The target is a DUF7738 domain-containing protein from Flavobacteriaceae.

Target sequence: MNEKLLLKLSQLFIHKYVVHNQKKRMKRILFTLTLLLVISFSNAQKIEVDSTNILTYNGKKVTLDLTPDELKKVFGKPDRITLKHNIIWTYDKLGFMVYVKPETFKINNITINFKKESFDFSPKELFKGELIIYGSNITEFTNFIELKSIETNAKKRNMGNVYGIKSLKHSIWFFKSEKIKSELSGCEINLI

Starting minibinder sequence: LNTSEAQHLFVFLRQKAKQIIFESPEITSEEPTKEQVIKAIEEAMRQAGSKKIAVQDLLDALF

In silico complex, binder last:
């Protein structure tokens, strides 16, 4: 084996080693960027319906038996309250609303805005927190195909512009964006 | 929707129609038909005692 062949084989080994280490470095960079993205969302509100159908806001359970005072301890004081067909507690900087039944003063639903709505009772800001439904992170970029793939025995229904997932305790409705049909404008979690 | 009352009524009727669709024993498909959605909207309006919102506006939001 001559010296020129040995040099070529050595250069090929060095190139393969460098490319392998660049791929490992790129995987580390991508993992770090993914973690930083997750950390950037972690200081926001968290709304979750878990696999046992427990609804929580920032780890606090939200149930039909909560009084208005108990609900305010969970969600905080609303920025505005609207009293018409529904009682609507608006959280203008948090991008969600709590609907309360005027007949019983029990929670009806939580409505989350991913995109701006023109209703006078709508929050001034958008929801920037985490929405986790049956282990899936739901964002404005979640499409109906991804919603259909969520692992649950809850009943599913696609109405075209609204996708629904219903359990014994919750009816969860996802609204298609009118402007960007592949995206969500909001989510409504109804307590049954 | 031009008025605060109309906006509140629209959201209220939209909620009722969605509930009727989801609870309907006659809708066995995962994808209801346009006619089934229209019927649910009309039932929601009857239950609320109001026809102040156009069926087409609710249909465009749901279907």
């Amino acid at each position: 084996m001559n010296e020129k062949l040995l040099l070529k084989l050595s250069q090929l080994f060095i190139h393969k080693y460098v490319v392998h280490n660049q791929k490992k470095r790129m995987k580390r960079i991508l993992f770090t960027l993914t973690l930083l993205l997750v950390i950037s969302f972690s200081n926001a509100q968290k709304i979750e319906v878990d696999s046992t159908n427990i609804l929580t806001y920032n780890g606090k359970k939200v149930t039909l038996d909560l009084t208005p005072d108990e609900l305010k301890k969970v969600f905080g004081k609303p920025d505005r309250i609207t009293l018409k067909h529904n009682i609507i507690w608006t959280y203008d900087k948090l991008g969600f609303m709590v609907y309360v039944k005027p007949e019983t003063f029990k929670i009806n639903n939580i409505t989350i805005n991913f995109k701006k709505e023109s209703f006078d009772f709508s929050p001034k800001e958008l929801f920037k927190g985490e929405l986790i439904i049956y282990g899936s992170n739901i964002t404005e970029f979640t499409n109906f195909i991804e919603l259909k793939s969520i692992e649950t025995n809850a009943k599913k229904r696609n109405m075209g512009n609204v996708y629904g997932i219903k359990s014994l305790k919750h009816s969860i409705w996802f609204f298609k964006s009118e402007k960007i049909k592949s995206e969500l404008s909001g989510c409504e979690i109804n307590l049954i | 929707l031009n008025t605060s009352e109309a906006q509140h009524l629209f959201v209220f009727l939209r909620q009722k129609a969605k509930q009727i669709i989801f609870e309907s024993p006659e809708i066995t498909s995962e994808e209801p038909t346009k006619e089934q959605v229209i019927k649910a909207i009309e039932e929601a309006m009857r239950q609320a005692g109001s026809k102040k919102i156009a069926v087409q506006d609710l249909l465009d939001a749901l279907f």

All structures and effects on binding described here are computed predictions, not measurements.

The first candidate makes two edits to the starting binder, Val11Ile and Ala61Gln. Val11, on the first helix, rests against the target's Tyr99, Phe119 and Phe121, while Ala61, on the third, only grazes target Asn161 and Val162. The takeaway for this pair is that predicted binding deteriorates. Ile11 keeps the same aromatic partners, and Gln61 adds a hydrogen bond to target Glu178. These contacts do not explain the decline, and the starting design remains the current lead.

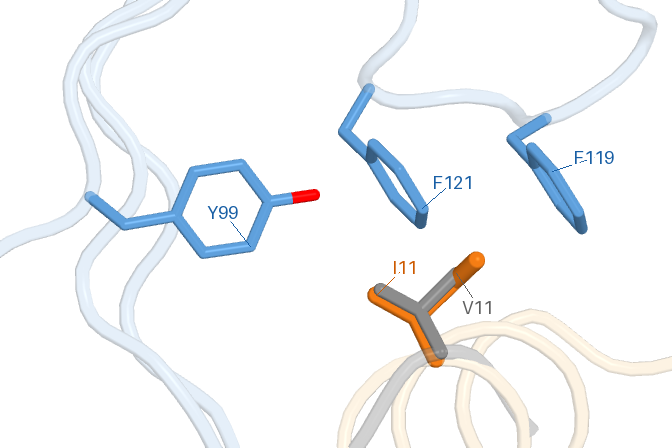
Val11Ile beside target Tyr99, Phe119 and Phe121, with the old side chain in gray, the new one in orange and target residues in blue. Here and below, any dashes link polar atoms that lie close in one sampled model; the text counts only contacts that most of the models share.

Next come Leu9Ala and Val11Ala, which shorten both the side chain lying against target His85 and the one in the aromatic patch. When they are introduced into the current lead, predicted binding declines. Ala9 hardly reaches His85, and Ala11 only brushes Tyr99 and Phe121. A methyl group is probably too small to cover these rings, though the cost of each edit cannot be separated.

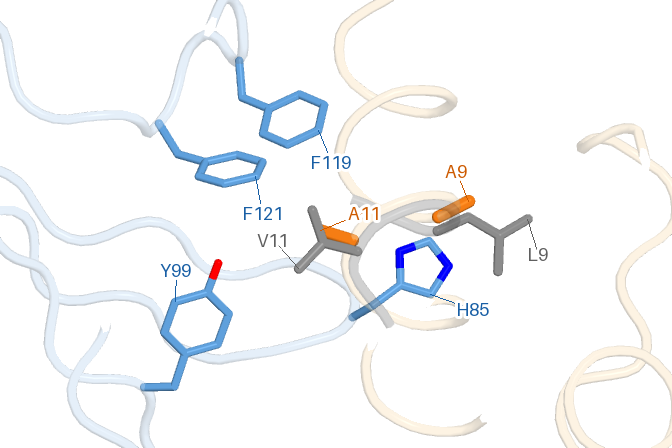
Val11Ala and Leu9Ala with target His85, Tyr99, Phe119 and Phe121.

Leu1Glu is paired with Phe22Arg. Leu1 has only a glancing contact with target Phe119. Phe22, late in the first helix, nestles among target Lys155, Arg157, Gly164, Lys166 and Trp173, and its backbone hydrogen-bonds to Lys155. Were the binder to take on both edits, the predicted result would be a large loss of binding. No reliable bound arrangement emerges. One plausible cause is that arginine brings positive charge into a site already lined with it.

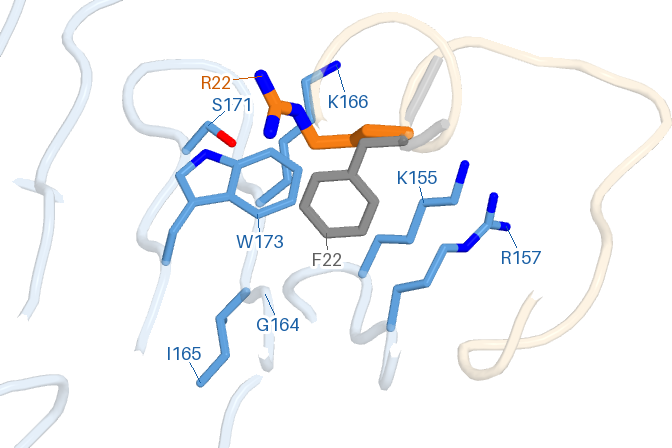
Phe22Arg, laid onto the earlier design's pose, with target Lys155, Arg157, Lys166 and Trp173.

Gln7Val and Lys18Phe replace two polar residues on the first helix. Gln7 lies against target Phe119 and hydrogen-bonds to the Asp120 backbone, while Lys18 runs along target Trp173 and Phe175 and forms a salt bridge with Glu188. Against the target, this form is predicted to perform far worse than the current lead. Val7 touches Phe119 and Phe121, and Phe18 touches Met159, Val162 and Trp173, but both polar links vanish and neighboring contacts shift. The new nonpolar packing apparently cannot make up for them.

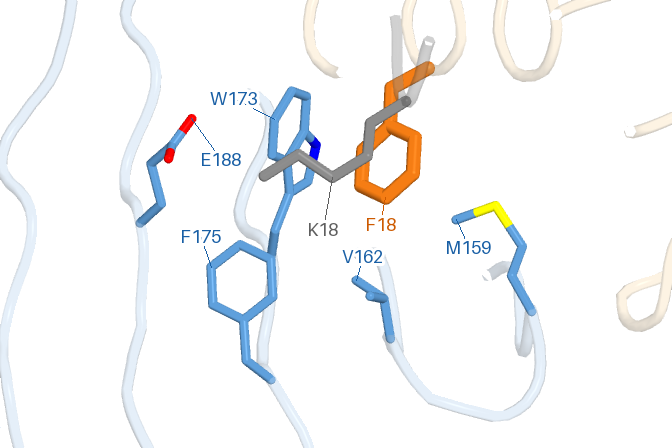
Lys18Phe with target Met159, Val162, Trp173, Phe175 and Glu188.

Ile27Asp is tried alone. Ile27, in the loop after the first helix, leans on target Arg157 and hydrogen-bonds to it through its own backbone. The edit sharply weakens predicted binding, and the binder can no longer be placed with confidence. Aspartate might look like a natural partner for arginine, but arginine also offers a long aliphatic stem and a flat face. Isoleucine may be needed to cover such surfaces or to hold the loop in shape.

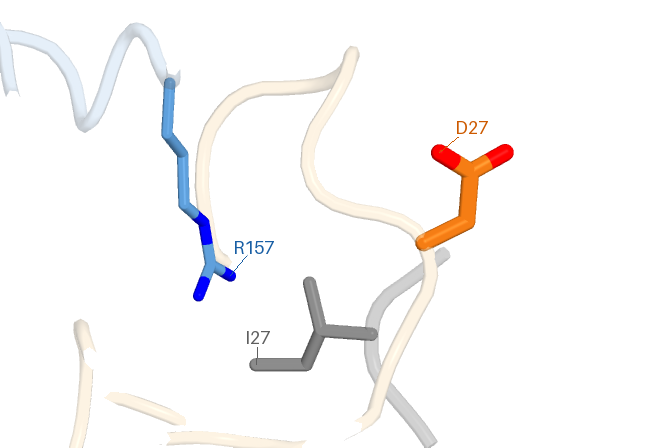
Ile27Asp beside target Arg157.

Lys18Arg changes the residue that bridges to target Glu188, and Glu30Leu accompanies it in the loop. Glu30 touches target Lys156, hydrogen-bonds to Tyr163 and pairs backbone to backbone with Asn158. Here the takeaway is a decline in modelled binding. Arg18 lies against Val162, Trp173 and Phe175 but makes no salt bridge, and Leu30 only skims Asn158 and Met159. Either loss could matter. Keeping a positive charge evidently does not guarantee keeping an ion pair.

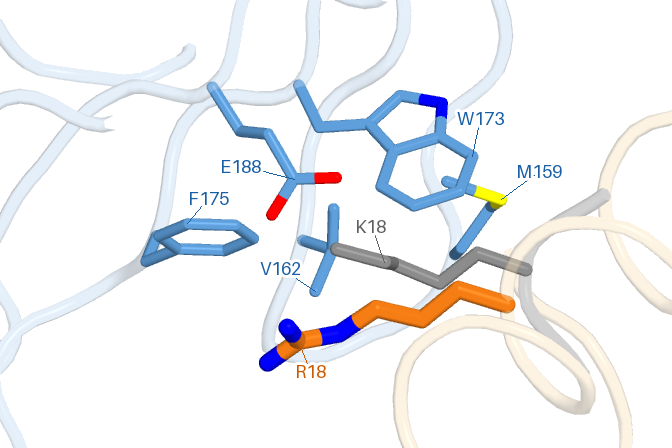
Lys18Arg with target Val162, Trp173, Phe175 and Glu188.

Glu30Gln and Glu31Met alter adjacent loop residues, the first paired with target Asn158 and the second only just reaching it. When they enter the current lead, predicted binding falls steeply. Met31 finds target Met159, but Gln30 gives up the contacts with Lys156, Asn158 and Tyr163, keeping just a light touch on Arg157. The loop seems to slip from its position along the target's strand.

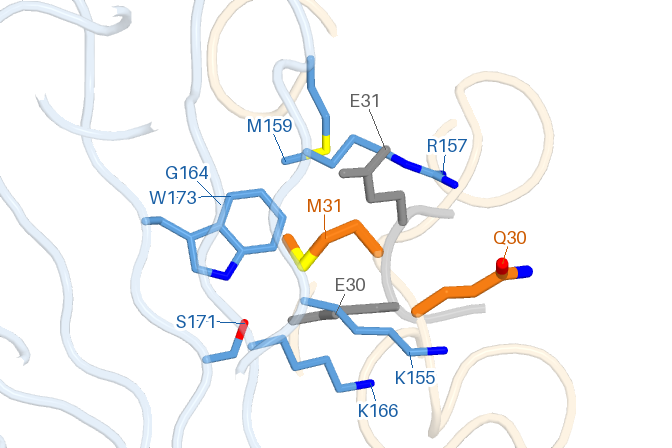
Glu30Gln and Glu31Met, with the old binder laid onto the new pose, near target Lys155, Arg157 and Met159.

Phe22Glu and Ile27Ala replace two hydrophobic residues that both contact target Arg157. Were the binder to adopt them, a large loss of binding would be expected. The predicted complex has no dependable geometry. Position 22 has now fared poorly with either charge, which suggests a need for nonpolar bulk despite the basic surroundings, although a second edit is present each time.

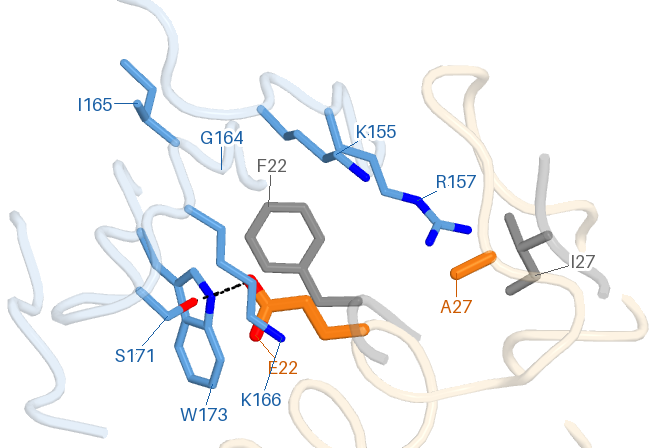
Phe22Glu and Ile27Ala with target Lys155, Arg157, Lys166 and Trp173.

Glu23Asp shortens a first-helix residue that makes marginal contact with target Lys166. With it comes Gln36Glu, at a second-helix position with no lasting target contact. This form is predicted to bind better than the current lead and takes its place, carrying both edits forward. Asp23 forms a salt bridge with Lys166, while Glu36 stays out of contact. The shorter acid probably positions its charge better, though Glu36 could help indirectly by making the binder more negative.

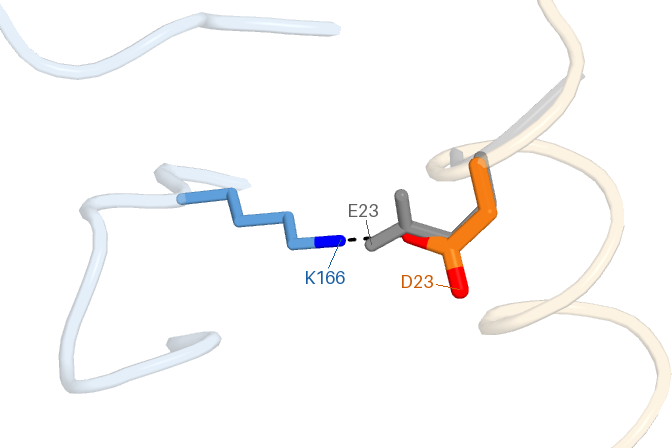
Glu23Asp beside target Lys166.

Leu9His changes the residue resting on target His85, and Glu31Ser the one grazing target Asn158. Together they greatly weaken predicted binding. His9 makes only slight contact with His85, and Ser31 remains peripheral. Farther away, binder Gln15 loses a hydrogen bond to target Asn190, and binder Asp60 and Leu62 lose their backbone bonds to target Asn161. Such scattered losses suggest that the binder's overall seating is disturbed.

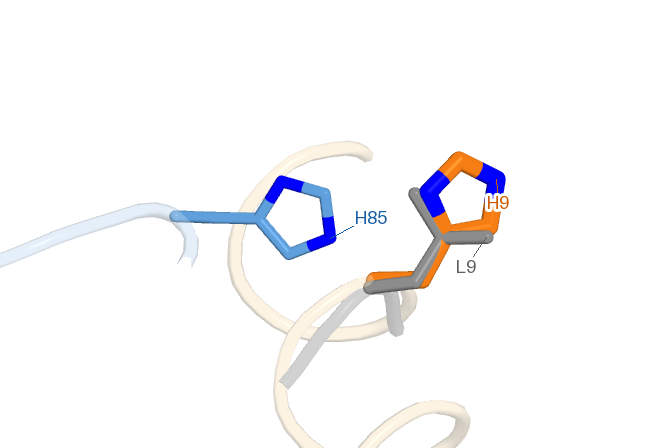
Leu9His beside target His85.

The next candidate combines Gln15Arg with Asp60Leu. In the current lead, Gln15 touches target Trp173 and hydrogen-bonds to Glu188 and Asn190, and the Asp60 backbone bonds to target Asn161. The takeaway is that predicted binding deteriorates severely. Arg15 looks well connected, meeting Tyr99, hydrogen-bonding to Asn108 and Asn190 and forming a salt bridge with Glu188. However, Leu60 leaves the target, and binder Arg14 loses target Phe175. Those losses, or the cost of accommodating a larger charged group, may outweigh the new bonds.

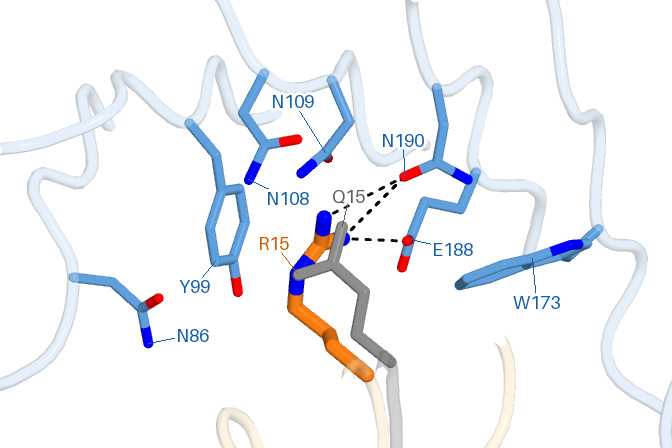
Gln15Arg with target Tyr99, Asn108, Trp173, Glu188 and Asn190.

Phe12His and Phe22Met replace two rings on the first helix. Phe12 sits against target His85, and Phe22 currently contacts target Arg157, Met159, Gly164, Lys166 and Trp173. When both are introduced, predicted binding improves, and this candidate becomes the current lead. His12 retains His85. Met22 trades Met159 for Lys155, with a backbone hydrogen bond there, and keeps the other partners. Flexible, nonpolar methionine plausibly fits well between the long target side chains, but the gain belongs to the pair.

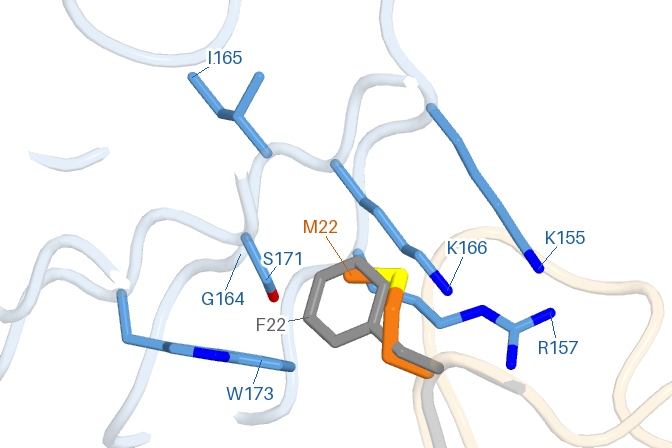
Phe22Met with target Lys155, Arg157, Gly164, Lys166 and Trp173.

Val11Phe enlarges the residue facing target Tyr99, Phe119 and Phe121, while Thr28Val alters a loop residue that brushes target Arg157. Were the binder to take these on, predicted binding would drop substantially. Val28 remains marginal, and Phe11 keeps both phenylalanines but loses Tyr99. Binder Leu9 also parts from target His85. Since candidates with alanine and isoleucine at position 11 also declined, the patch may be sized for valine, though none of these edits is tested alone.

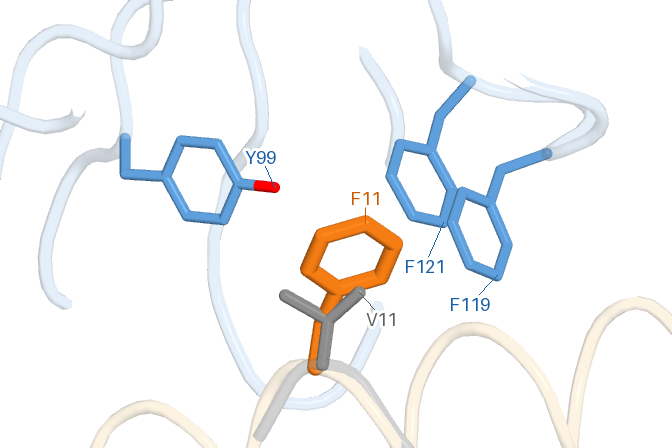
Val11Phe with target Tyr99, Phe119 and Phe121.

Phe63Met changes only the binder's C-terminal residue, which lightly touches target Met159, Gly160 and Asn161. Against the target, the Met63 form is predicted to outperform the current lead, and it is carried forward. Its own contacts stay just as light. Elsewhere, binder Ile21 gains target Arg157, Met22 gains target Ile165 and Leu62 gains target Met159, while Glu30 loses its bond to target Tyr163. The benefit therefore looks indirect, perhaps because a more pliable side chain lets nearby parts settle closer.

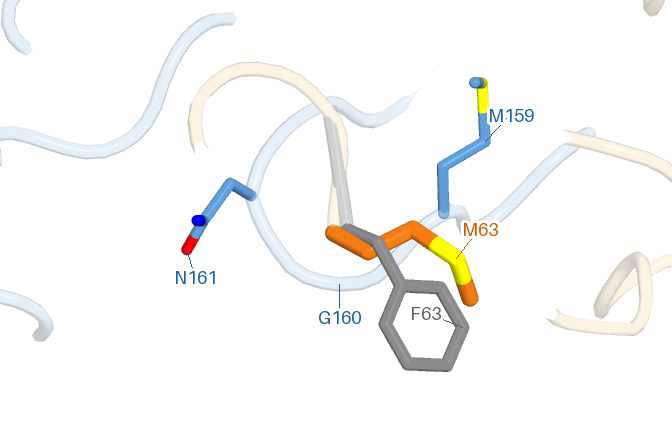
Phe63Met with target Met159, Gly160 and Asn161.

Glu30Leu now returns by itself, at a position that touches target Lys156 and pairs with the Asn158 backbone. It leaves predicted binding essentially unchanged, and the current lead stays. Leu30 keeps that backbone bond and lies along Lys156, Arg157 and Asn158, although binder Ile21 and Pro32 lose their hold on Arg157. The negative charge thus appears dispensable here. This hints that Lys18Arg drove the earlier decline, with the caveat that the lead has since changed.

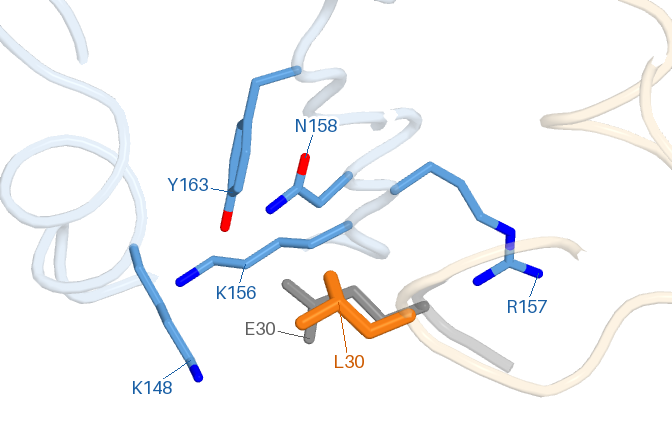
Glu30Leu with target Lys156, Arg157, Asn158 and Tyr163.

Ala61Met lengthens the third-helix residue that just reaches target Asn161 and Val162. The takeaway is that predicted binding holds about steady, so the edit is not kept. Met61 settles against target Val162 and Phe175. There seems to be room for a longer nonpolar group at this spot, but filling it brings no clear reward.

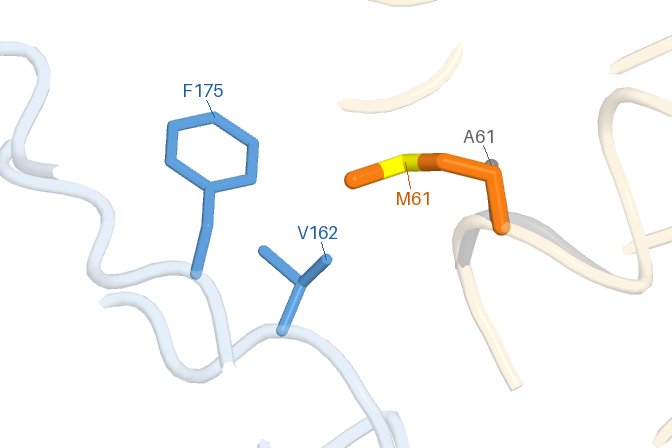
Ala61Met beside target Val162 and Phe175.

Ser29Glu and Glu30Gln revisit the loop, where the Ser29 backbone hydrogen-bonds to target Arg157 and Glu30 pairs with target Asn158. When they are placed in the current lead, predicted binding declines sharply. Glu29 forms a salt bridge with target Lys148 and touches Lys156, but both backbone bonds disappear, as do the contacts of binder Met22 with target Lys155. Both Gln30 candidates lose the Asn158 pairing, so preserving it may matter more than adding an ion pair.

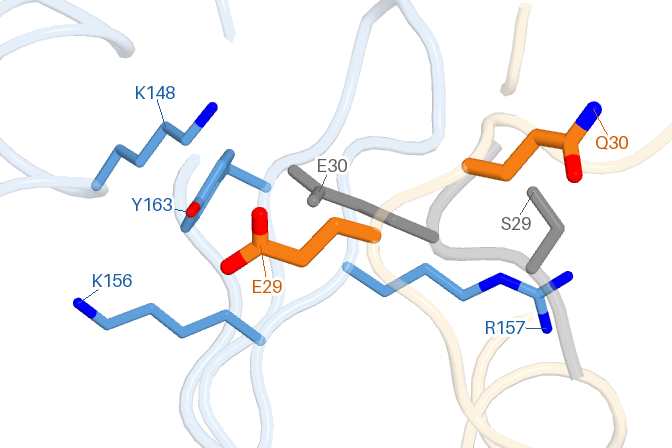
Ser29Glu and Glu30Gln, with the old binder laid onto the new pose, near target Lys148, Lys156 and Arg157.

Pro32His replaces a loop residue that rests on target Arg157 and Met159, and Ala61Trp puts a large ring where alanine grazes target Asn161 and Val162. Were the binder to accept both, the expected result would be a major loss of binding. Trp61 contacts Val162 and Phe175, and its backbone bonds to Asn161. His32, however, only brushes Asn158, while binder Ile21 loses Arg157 and binder Arg14 loses Phe175. Removing proline may loosen the loop, and tryptophan may crowd Arg14.

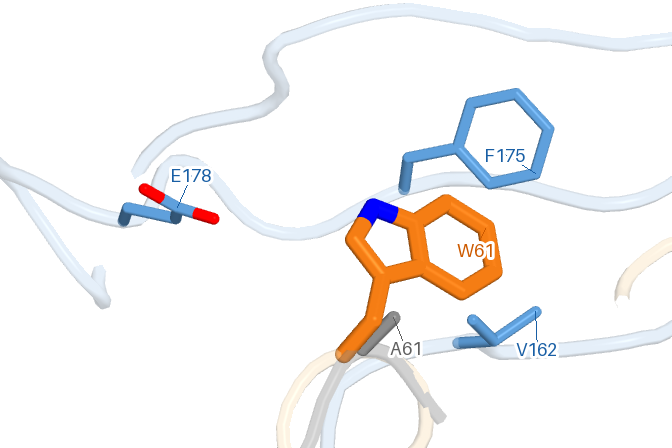
Ala61Trp with target Val162, Phe175 and Glu178.

The best design overall is the Phe63Met candidate, which also carries Phe12His, Phe22Met, Glu23Asp and Gln36Glu. It is predicted to bind far better than the starting design, with a confidently modelled interface.

Final sequence: LNTSEAQHLFVHLRQKAKQIIMDSPEITSEEPTKEEVIKAIEEAMRQAGSKKIAVQDLLDALM

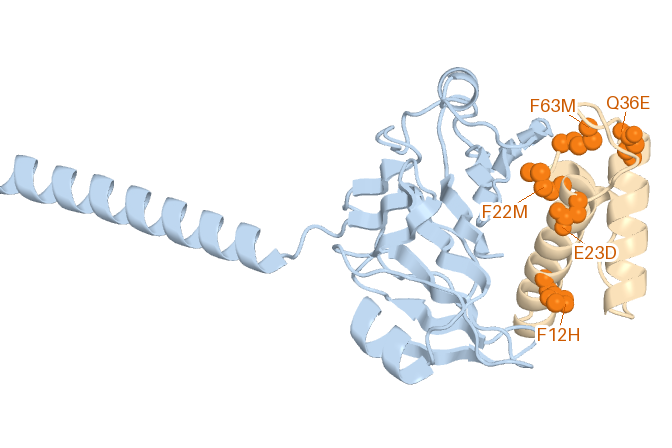
The whole final complex, with the target in pale blue, the binder in pale orange and side chains that differ from the start as orange spheres.

Against this target, the predictions favor a first helix that mixes well-fitted nonpolar side chains with specific polar ones. Binder Val11 suits target Tyr99, Phe119 and Phe121, and Leu9 and His12 cover target His85. Gln7 bonds to the target backbone around Asp120, while Gln15 and Lys18 engage target Glu188, with lysine also lying along Trp173 and Phe175. In the target's basic patch, they favor a nonpolar residue such as methionine at binder position 22, with Asp23 beside it to pair with Lys166.

They also favor a binder loop that keeps Ile27 and Pro32 against target Arg157 and preserves the backbone bonds from positions 29 and 30. At the C-terminus, the favored arrangement has Asp60 and Leu62 backbone-bonded to target Asn161, followed by methionine. Positions 30 and 61 tolerate leucine and methionine, respectively, without gain.

The clearest edit to avoid is aspartate at position 27. On the less certain evidence of paired edits, the predictions also disfavor charge at 22, resizing Val11, replacing Lys18, glutamine at 30, and new contacts that come at the expense of existing backbone hydrogen bonds.